User: My target is a transglycosylase SLT domain-containing protein from the Enterobacter cloacae complex.

Target sequence: TLSVSWSHYPIAKVESGMNPHAVGWNHDGTRDVGLMQINSSHFSELERQGIDENQLINEPCTSIMVGASILSGMINVYGYNWEAVGAYNAGLKKENYPQRMRYAHKVWAKYQQIKSGK

Starting nanobody: QVQLQESGGGLVQAGGSLRLSCAASGNTLSLFIVGWYRQAPGKEREFVAGINILDRTKYADSVKGRFTISRDNAKNTVYLQMNSLKPEDTAVYYCAVGSLLLGWRAEGMLYWGQGTQVTVSS

Predicted structure:
């Protein structure tokens, strides 16, 4: 069974290739920023919480903490399993189950590569 | 899941101080936002203070400058220091744990304590 604490490193590899300054643009006009590719749809709430986009891009530890908090929220919805990992990327909408599981498989594959590197 | 236990409430004269504690078990608080809410009889539950995963704090206007929220992750506990108490602060105080992205609205909170009574006499 995948340990959730290990999921942060493979998620960072899948999301940004370990690039803390990564910025990607989505078809819906949002962008993903930083090591953990935090989506801009969250920026209004994050700013109310005292966390701005520059911190997400320029402070890798902030990106990791925010990403870990997002994943912890998904675990509360789905349980300690791979669908929670998928929800990190694809959110909670019922119709997004296939996207959640595709993302979960990407993270699992990256986790296996890391583990096999001993 | 998370179980929350408030303590530290009681009767105090106006101008006095109390320190409330919210101890968590079943999971660590370090990746959750934690808030204090209060409910006086016949009134709706209202936000008092909150602390997020980066220790940034937020306060209701009615308590700014008088109350301080803090967190001790080693003890898995959040505190509310209440100074300069007024009769208007009389309420049952609840701690609650929530997700960073859902903010401080009460309906977004995941787990609630059972509450501790604070009574401020004139």
């Amino acid at each position: 069974t995948l340990s959730v604490s290990w999921s942060h490193y493979p998620i960072a590899k899948v999301e940004s290739g370990m690039n803390p300054h990564a910025v990607g643009w989505n078809h819906d006009g949002t962008r993903d920023v930083g090591l953990m590719q935090i989506n801009s749809s969250h920026f209004s709430e994050l700013e109310r919480q005292g966390i701005d986009e520059n911190q997400l891009i320029n402070e890798p530890c902030t990106s990791i903490m925010v990403g870990a908090s997002i994943l912890s929220g998904m675990i509360n919805v789905y349980g300690y399993n791979w669908e929670a990992v998928g929800a990190y990327n694809a959110g909670l909408k019922k119709e997004n189950y296939p996207q959640r599981m595709r993302y979960a498989h990407k993270v699992w594959a990256k986790y296996q590569q890391i583990k096999s590197g001993k | 899941q998370v179980q929350l236990q408030e303590s530290g409430g009681g009767l105090v004269q106006a101008g006095g101080s109390l320190r409330l504690s919210c101890a968590a078990s079943g999971n660590t608080l370090s990746l959750f936002i934690v808030g204090w809410y209060r409910q006086a009889p016949g009134k709706e539950r209202e936000f008092v203070a909150g602390i997020n995963i980066l220790d940034r704090t937020k306060y209701a206007d009615s308590v700014k400058g008088r109350f301080t929220i803090s967190r001790d992750n080693a003890k898995n506990t959040v505190y509310l220091q209440m100074n300069s108490l007024k009769p208007e602060d009389t309420a049952v105080y609840y701690c609650a744990v929530g997700s960073l992205l859902l903010g401080w609205r009460a309906e977004g909170m995941l787990y609630w304590g059972q509450g501790t009574q604070v009574t401020v006499s004139s």

Numbering each chain sequentially, how does the binder sit?

Reply: It lies across a mostly helical surface. In CDR1, L31 meets target M65, A68 and S69. In CDR2, I53 and L54 flank target M65, while N52 hydrogen-bonds to target Q49. In CDR3, L100 and L101 cover a greasy patch around target L46, V66 and I70, and L110 and Y111 reach target N76. Every structure and binding effect here is computed rather than measured.

User: The first trial is W104Y, in CDR3, where the tryptophan rests against target Q49. What happens?

Reply: It is predicted to be neutral, so the starting design remains the incumbent. Tyrosine only grazes Q49, and binder N52 and L100 lose some contacts, yet a smaller aromatic ring seems adequate.

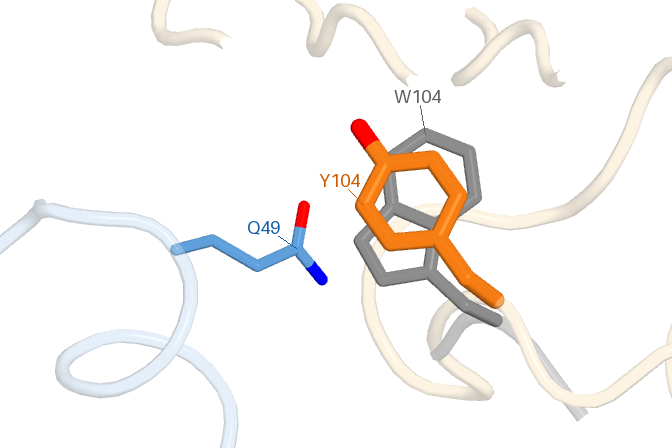
W104Y beside target Q49, with the old side chain gray, the new one orange and target residues blue. Only one of the repeated predictions is pictured each time, with dashes for its possible hydrogen bonds; the text follows the consensus of the predictions, so the two can differ.

User: What about L101H with G103Q? The leucine contacts target H42, L46 and I70, and the glycine skims E45 and Q49.

Reply: The pair is predicted to be strongly deleterious, leaving no reliable binding pose. A polar ring may suit the greasy patch poorly, or glutamine may crowd the loop.

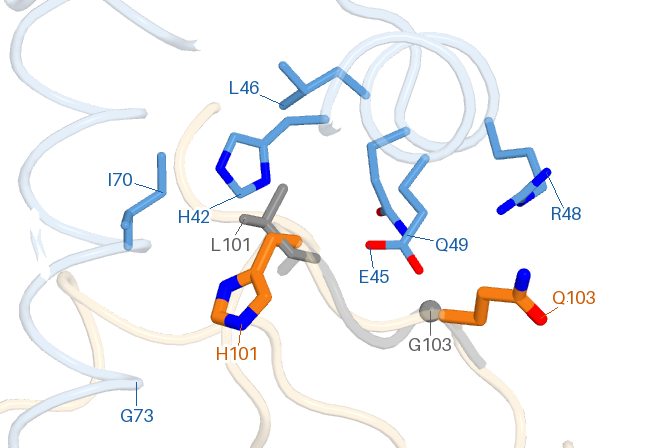
L101H and G103Q near target H42, E45, L46, Q49 and I70.

User: And L101A alone, at that same patch?

Reply: The modelled interaction gets weaker. Alanine keeps target H42 but loses L46 and I70, and binder L31, I53 and W104 also shed contacts. A methyl group is probably too short to fill the space.

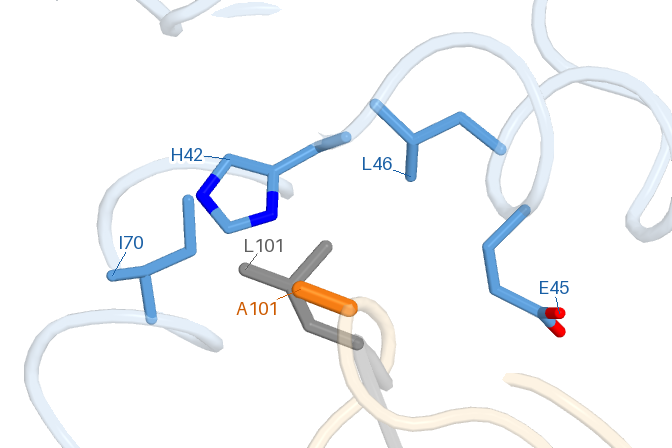
L101A with target H42, E45, L46 and I70.

User: Next is L101F there, plus F32Y in CDR1, where the phenylalanine brushes target S72.

Reply: The prediction is about level. F101 adds target V66 and S69 to leucine's contacts, and Y32 hydrogen-bonds to target N76. However, binder Y111 loses its bond to N76, and I53 and L100 slip off S69, so gains and losses may cancel.

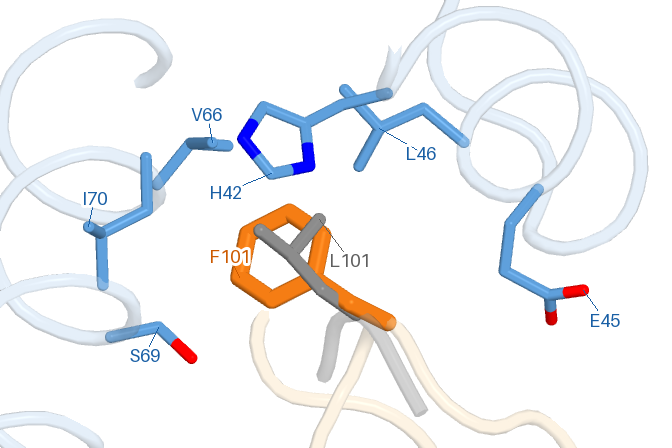
L101F among target H42, L46, V66, S69 and I70.

User: How about F32M and N52E? F32 sits by target S72, and N52 bonds to Q49, including its backbone.

Reply: This variant comes out far behind in the prediction, with no trustworthy pose. Glutamate cannot donate a hydrogen bond as asparagine does, which could matter, though the methionine may also contribute.

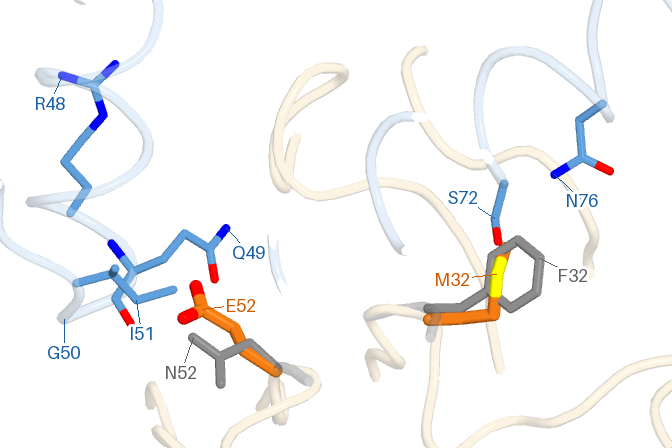
N52E and F32M, laid onto the earlier design's pose, near target Q49, G50, S72 and N76.

User: Then R56K and S99N. In CDR2, R56 bonds to the backbone of target G50; in CDR3, S99 has no lasting contact.

Reply: Together they are predicted to improve binding, and both enter the incumbent. N99 hydrogen-bonds to the backbone of target S69, while K56 only skims Q49 and G50. Binder L31 and I53 lose contacts with S69, and Y111 its bond to N76. Asparagine's longer reach may help, but neither mutation is tested alone.

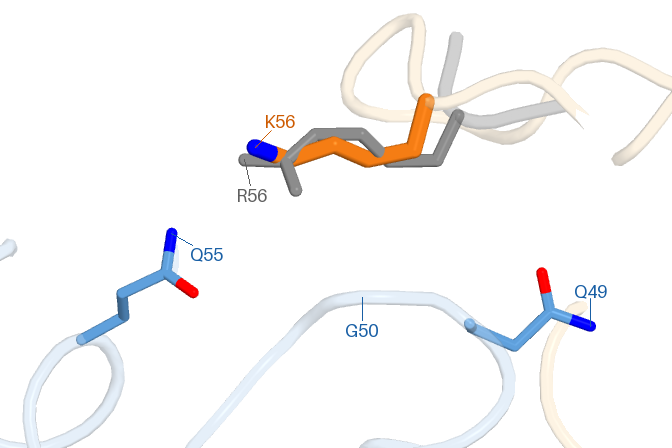
R56K near target Q49, G50 and Q55.

User: What does G108S do? That CDR3 glycine makes no persistent contact with the target.

Reply: It is predicted to be beneficial and is carried forward. Serine makes no persistent contact either, so the interface doesn't explain the gain. It might steady the loop.

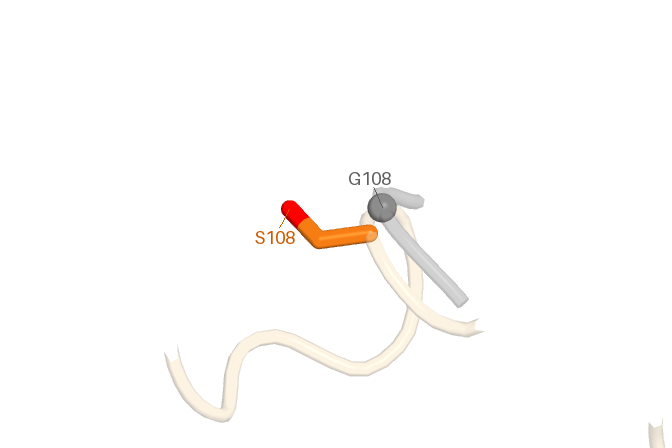
G108S, with no target residue close enough to draw.

User: And I53T, where the isoleucine now leans on target M65?

Reply: Predicted binding hardly changes, and I53 stays. Threonine only brushes M65 and binder L31 loses target A68, but N99 and L101 settle against target S69, perhaps compensating.

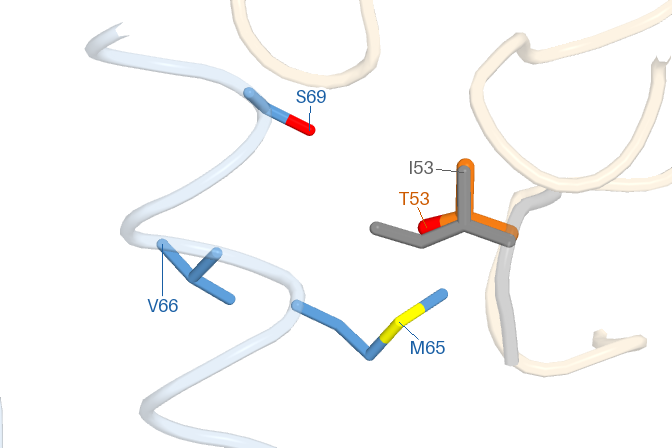
I53T near target M65, V66 and S69.

User: Now N99L with W104P. N99 bonds to target S69's backbone, and W104 lies against Q49.

Reply: The modelled interaction gets much weaker. L99 touches target G73 but its side chain cannot hydrogen-bond, P104 leaves the target, and binder N52 loses a bond to Q49. Proline may also distort CDR3, so either mutation could be responsible.

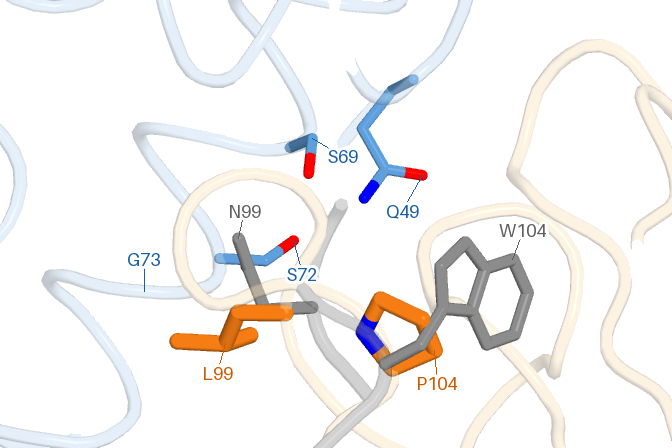
N99L and W104P with target Q49, S69, S72 and G73.

User: What of K56T and G103S? K56 lightly touches target Q49, G50 and Q55, and G103 skims E45 and Q49.

Reply: They are predicted to impair binding severely, and no dependable pose emerges. This is another steep loss involving G103, hinting that even serine fits badly there, but K56T clouds the reading.

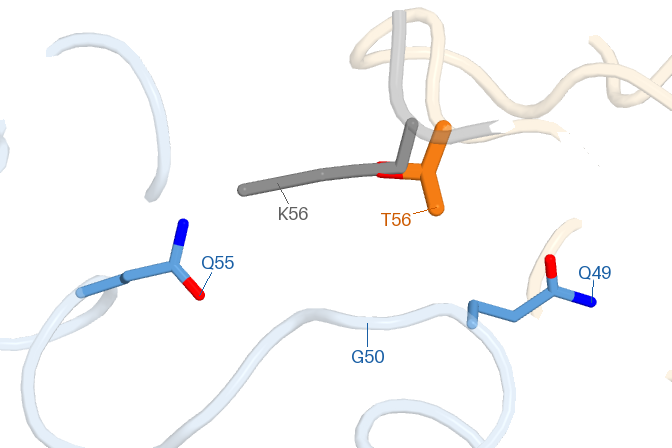
K56T near target Q49, G50 and Q55.

User: How does W104L fare, replacing the ring against target Q49?

Reply: It falls far behind in the prediction. Leucine holds no steady contact, and binder N52 loses a bond to Q49. That bond also goes in the neutral tyrosine variant, so the likelier cause is the missing aromatic ring, which may cover Q49 or support the loop.

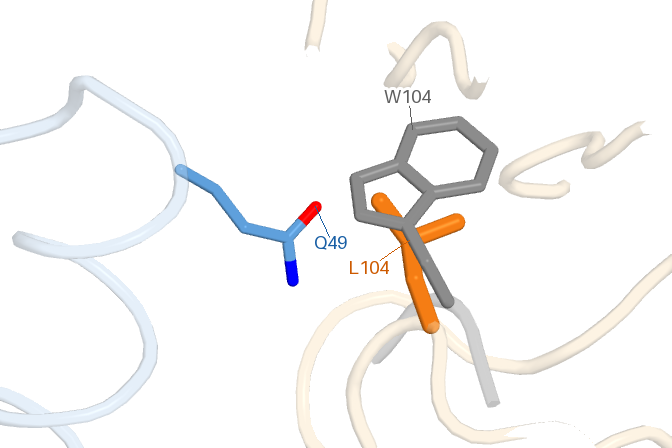
W104L beside target Q49.

User: Next come N52W and L54W. N52 bonds to target Q49, and L54 sits against I51, T62 and M65.

Reply: The combination is predicted to be highly deleterious, with no credible pose. Such bulky rings plausibly overcrowd CDR2 and disrupt its hydrogen bonding, though their effects can't be separated.

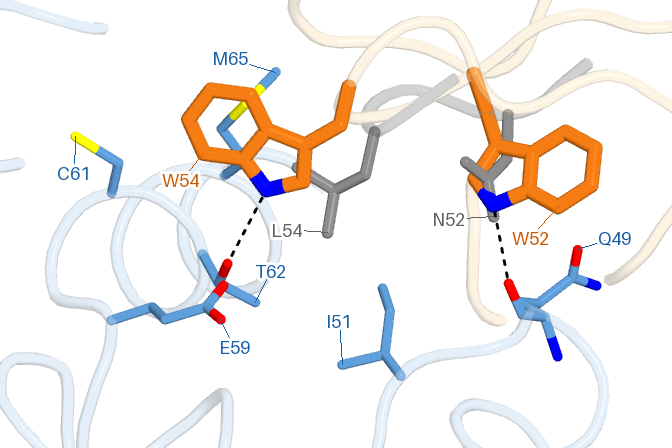
N52W and L54W near target Q49, I51, T62 and M65.

User: And G103D by itself, next to target E45 and Q49?

Reply: The modelled interaction weakens drastically, and the pose becomes uncertain. Here position 103 alone is responsible. Aspartate could repel E45, but variants with uncharged replacements also lose their pose, suggesting a need for glycine's small size or backbone freedom.

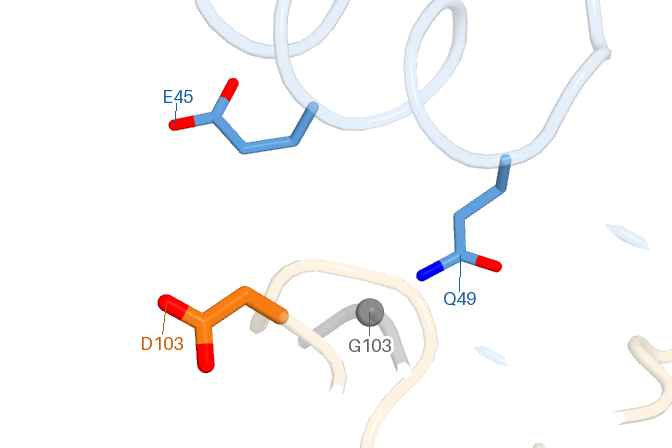
G103D beside target E45 and Q49.

User: What about L101M with G103H? L101 covers target H42, L46 and I70, and G103 borders E45 and Q49.

Reply: They come out far behind, again without a convincing predicted pose. Methionine keeps the greasy character, so I suspect the loss of glycine, although this trial doesn't isolate it.

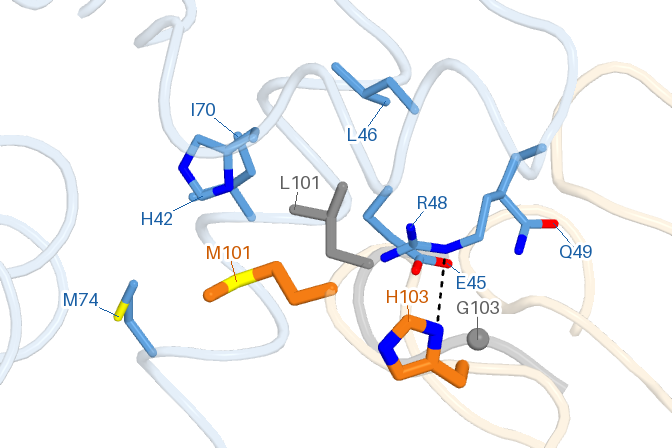
L101M and G103H near target H42, E45, L46, Q49 and I70.

User: And L54H alone, where leucine meets target I51, T62 and M65?

Reply: It is predicted to impair binding greatly. Histidine keeps I51 and T62 but loses M65. Binder L31 loses target A68 and L100 loses S69, while K56 gains contact with G50. A flat, polar ring probably matches this hydrophobic spot poorly.

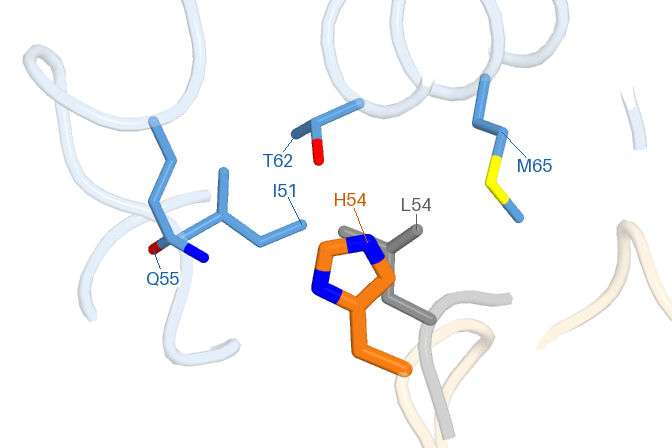
L54H with target I51, Q55, T62 and M65.

User: Then I53L and L101T. I53 touches target M65, and L101 touches H42, L46 and I70.

Reply: The pair is predicted to be deleterious. L53 keeps M65, whereas T101 loses L46. Binder L100 drops a backbone bond to target Q49, though Y111 regains its bond to N76. The alanine result suggests that the shorter side chain at 101 is the cause.

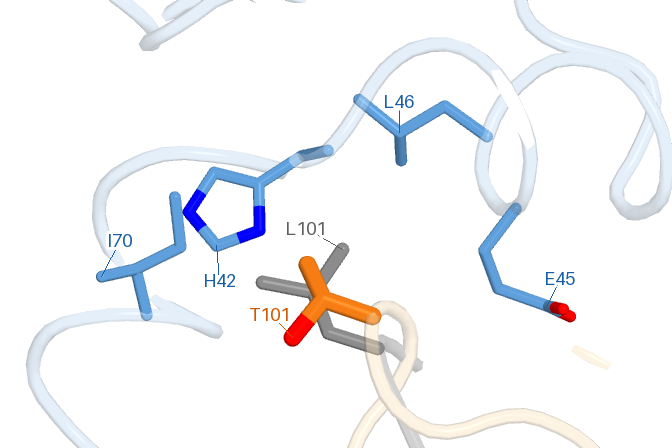
L101T with target H42, E45, L46 and I70.

User: What does F32K do? In the incumbent, F32 has no stable contact with the target.

Reply: The modelled interaction gets stronger, and the mutation is kept. K32 hydrogen-bonds to target S72, including its backbone, and to N76. Binder L31 regains its backbone bond to S69 and touches S72, and I53 reaches V66, while N99 loses its bond to S69's backbone. A long, flexible hydrogen-bond donor seems to suit this polar edge. Y32 reaches N76 too in a neutral variant, so S72 may make the difference.

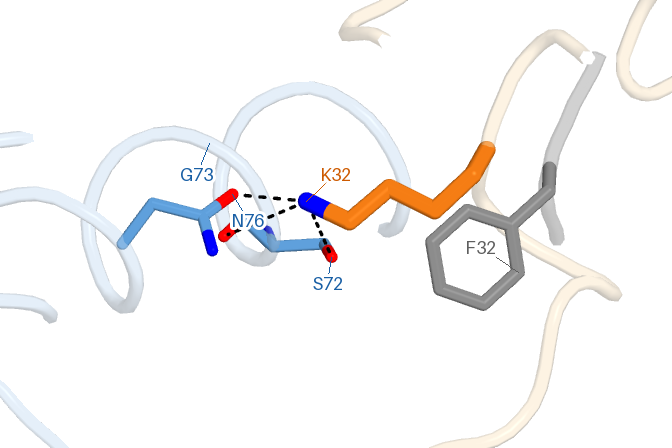
F32K with target S72, G73 and N76.

User: Which design is best overall?

Reply: The one carrying F32K, R56K, S99N and G108S. It comes out far ahead of the start in the prediction, with a confidently modelled interface in which N99 bonds to target N76.

Final sequence: QVQLQESGGGLVQAGGSLRLSCAASGNTLSLKIVGWYRQAPGKEREFVAGINILDKTKYADSVKGRFTISRDNAKNTVYLQMNSLKPEDTAVYYCAVGNLLLGWRAESMLYWGQGTQVTVSS

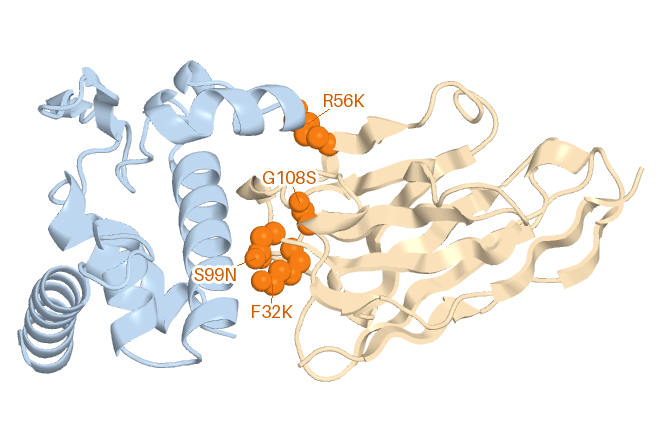
The final complex, with the target pale blue, the binder pale orange and side chains that differ from the start as orange spheres.

User: So what does this target want from a binder?

Reply: The predictions favor a hydrophobic center with hydrogen bonds at its edges. Binder L100 and L101 cover the patch around target L46, V66 and I70, and position 101 seems to need a sizeable nonpolar side chain. Binder L31, I53 and L54 surround target M65; leucine is favored at 54, while 53 tolerates threonine.

Beside target Q49, the predictions favor an aromatic ring at binder position 104, glycine at 103 and probably asparagine at 52, although that is never changed alone. Toward target S72 and N76, they favor lysine at 32. K56 and N99 are supported only as a pair, and S108 helps without any steady contact.

They argue against shortening L101, putting histidine at 54, removing the ring at 104 or replacing G103.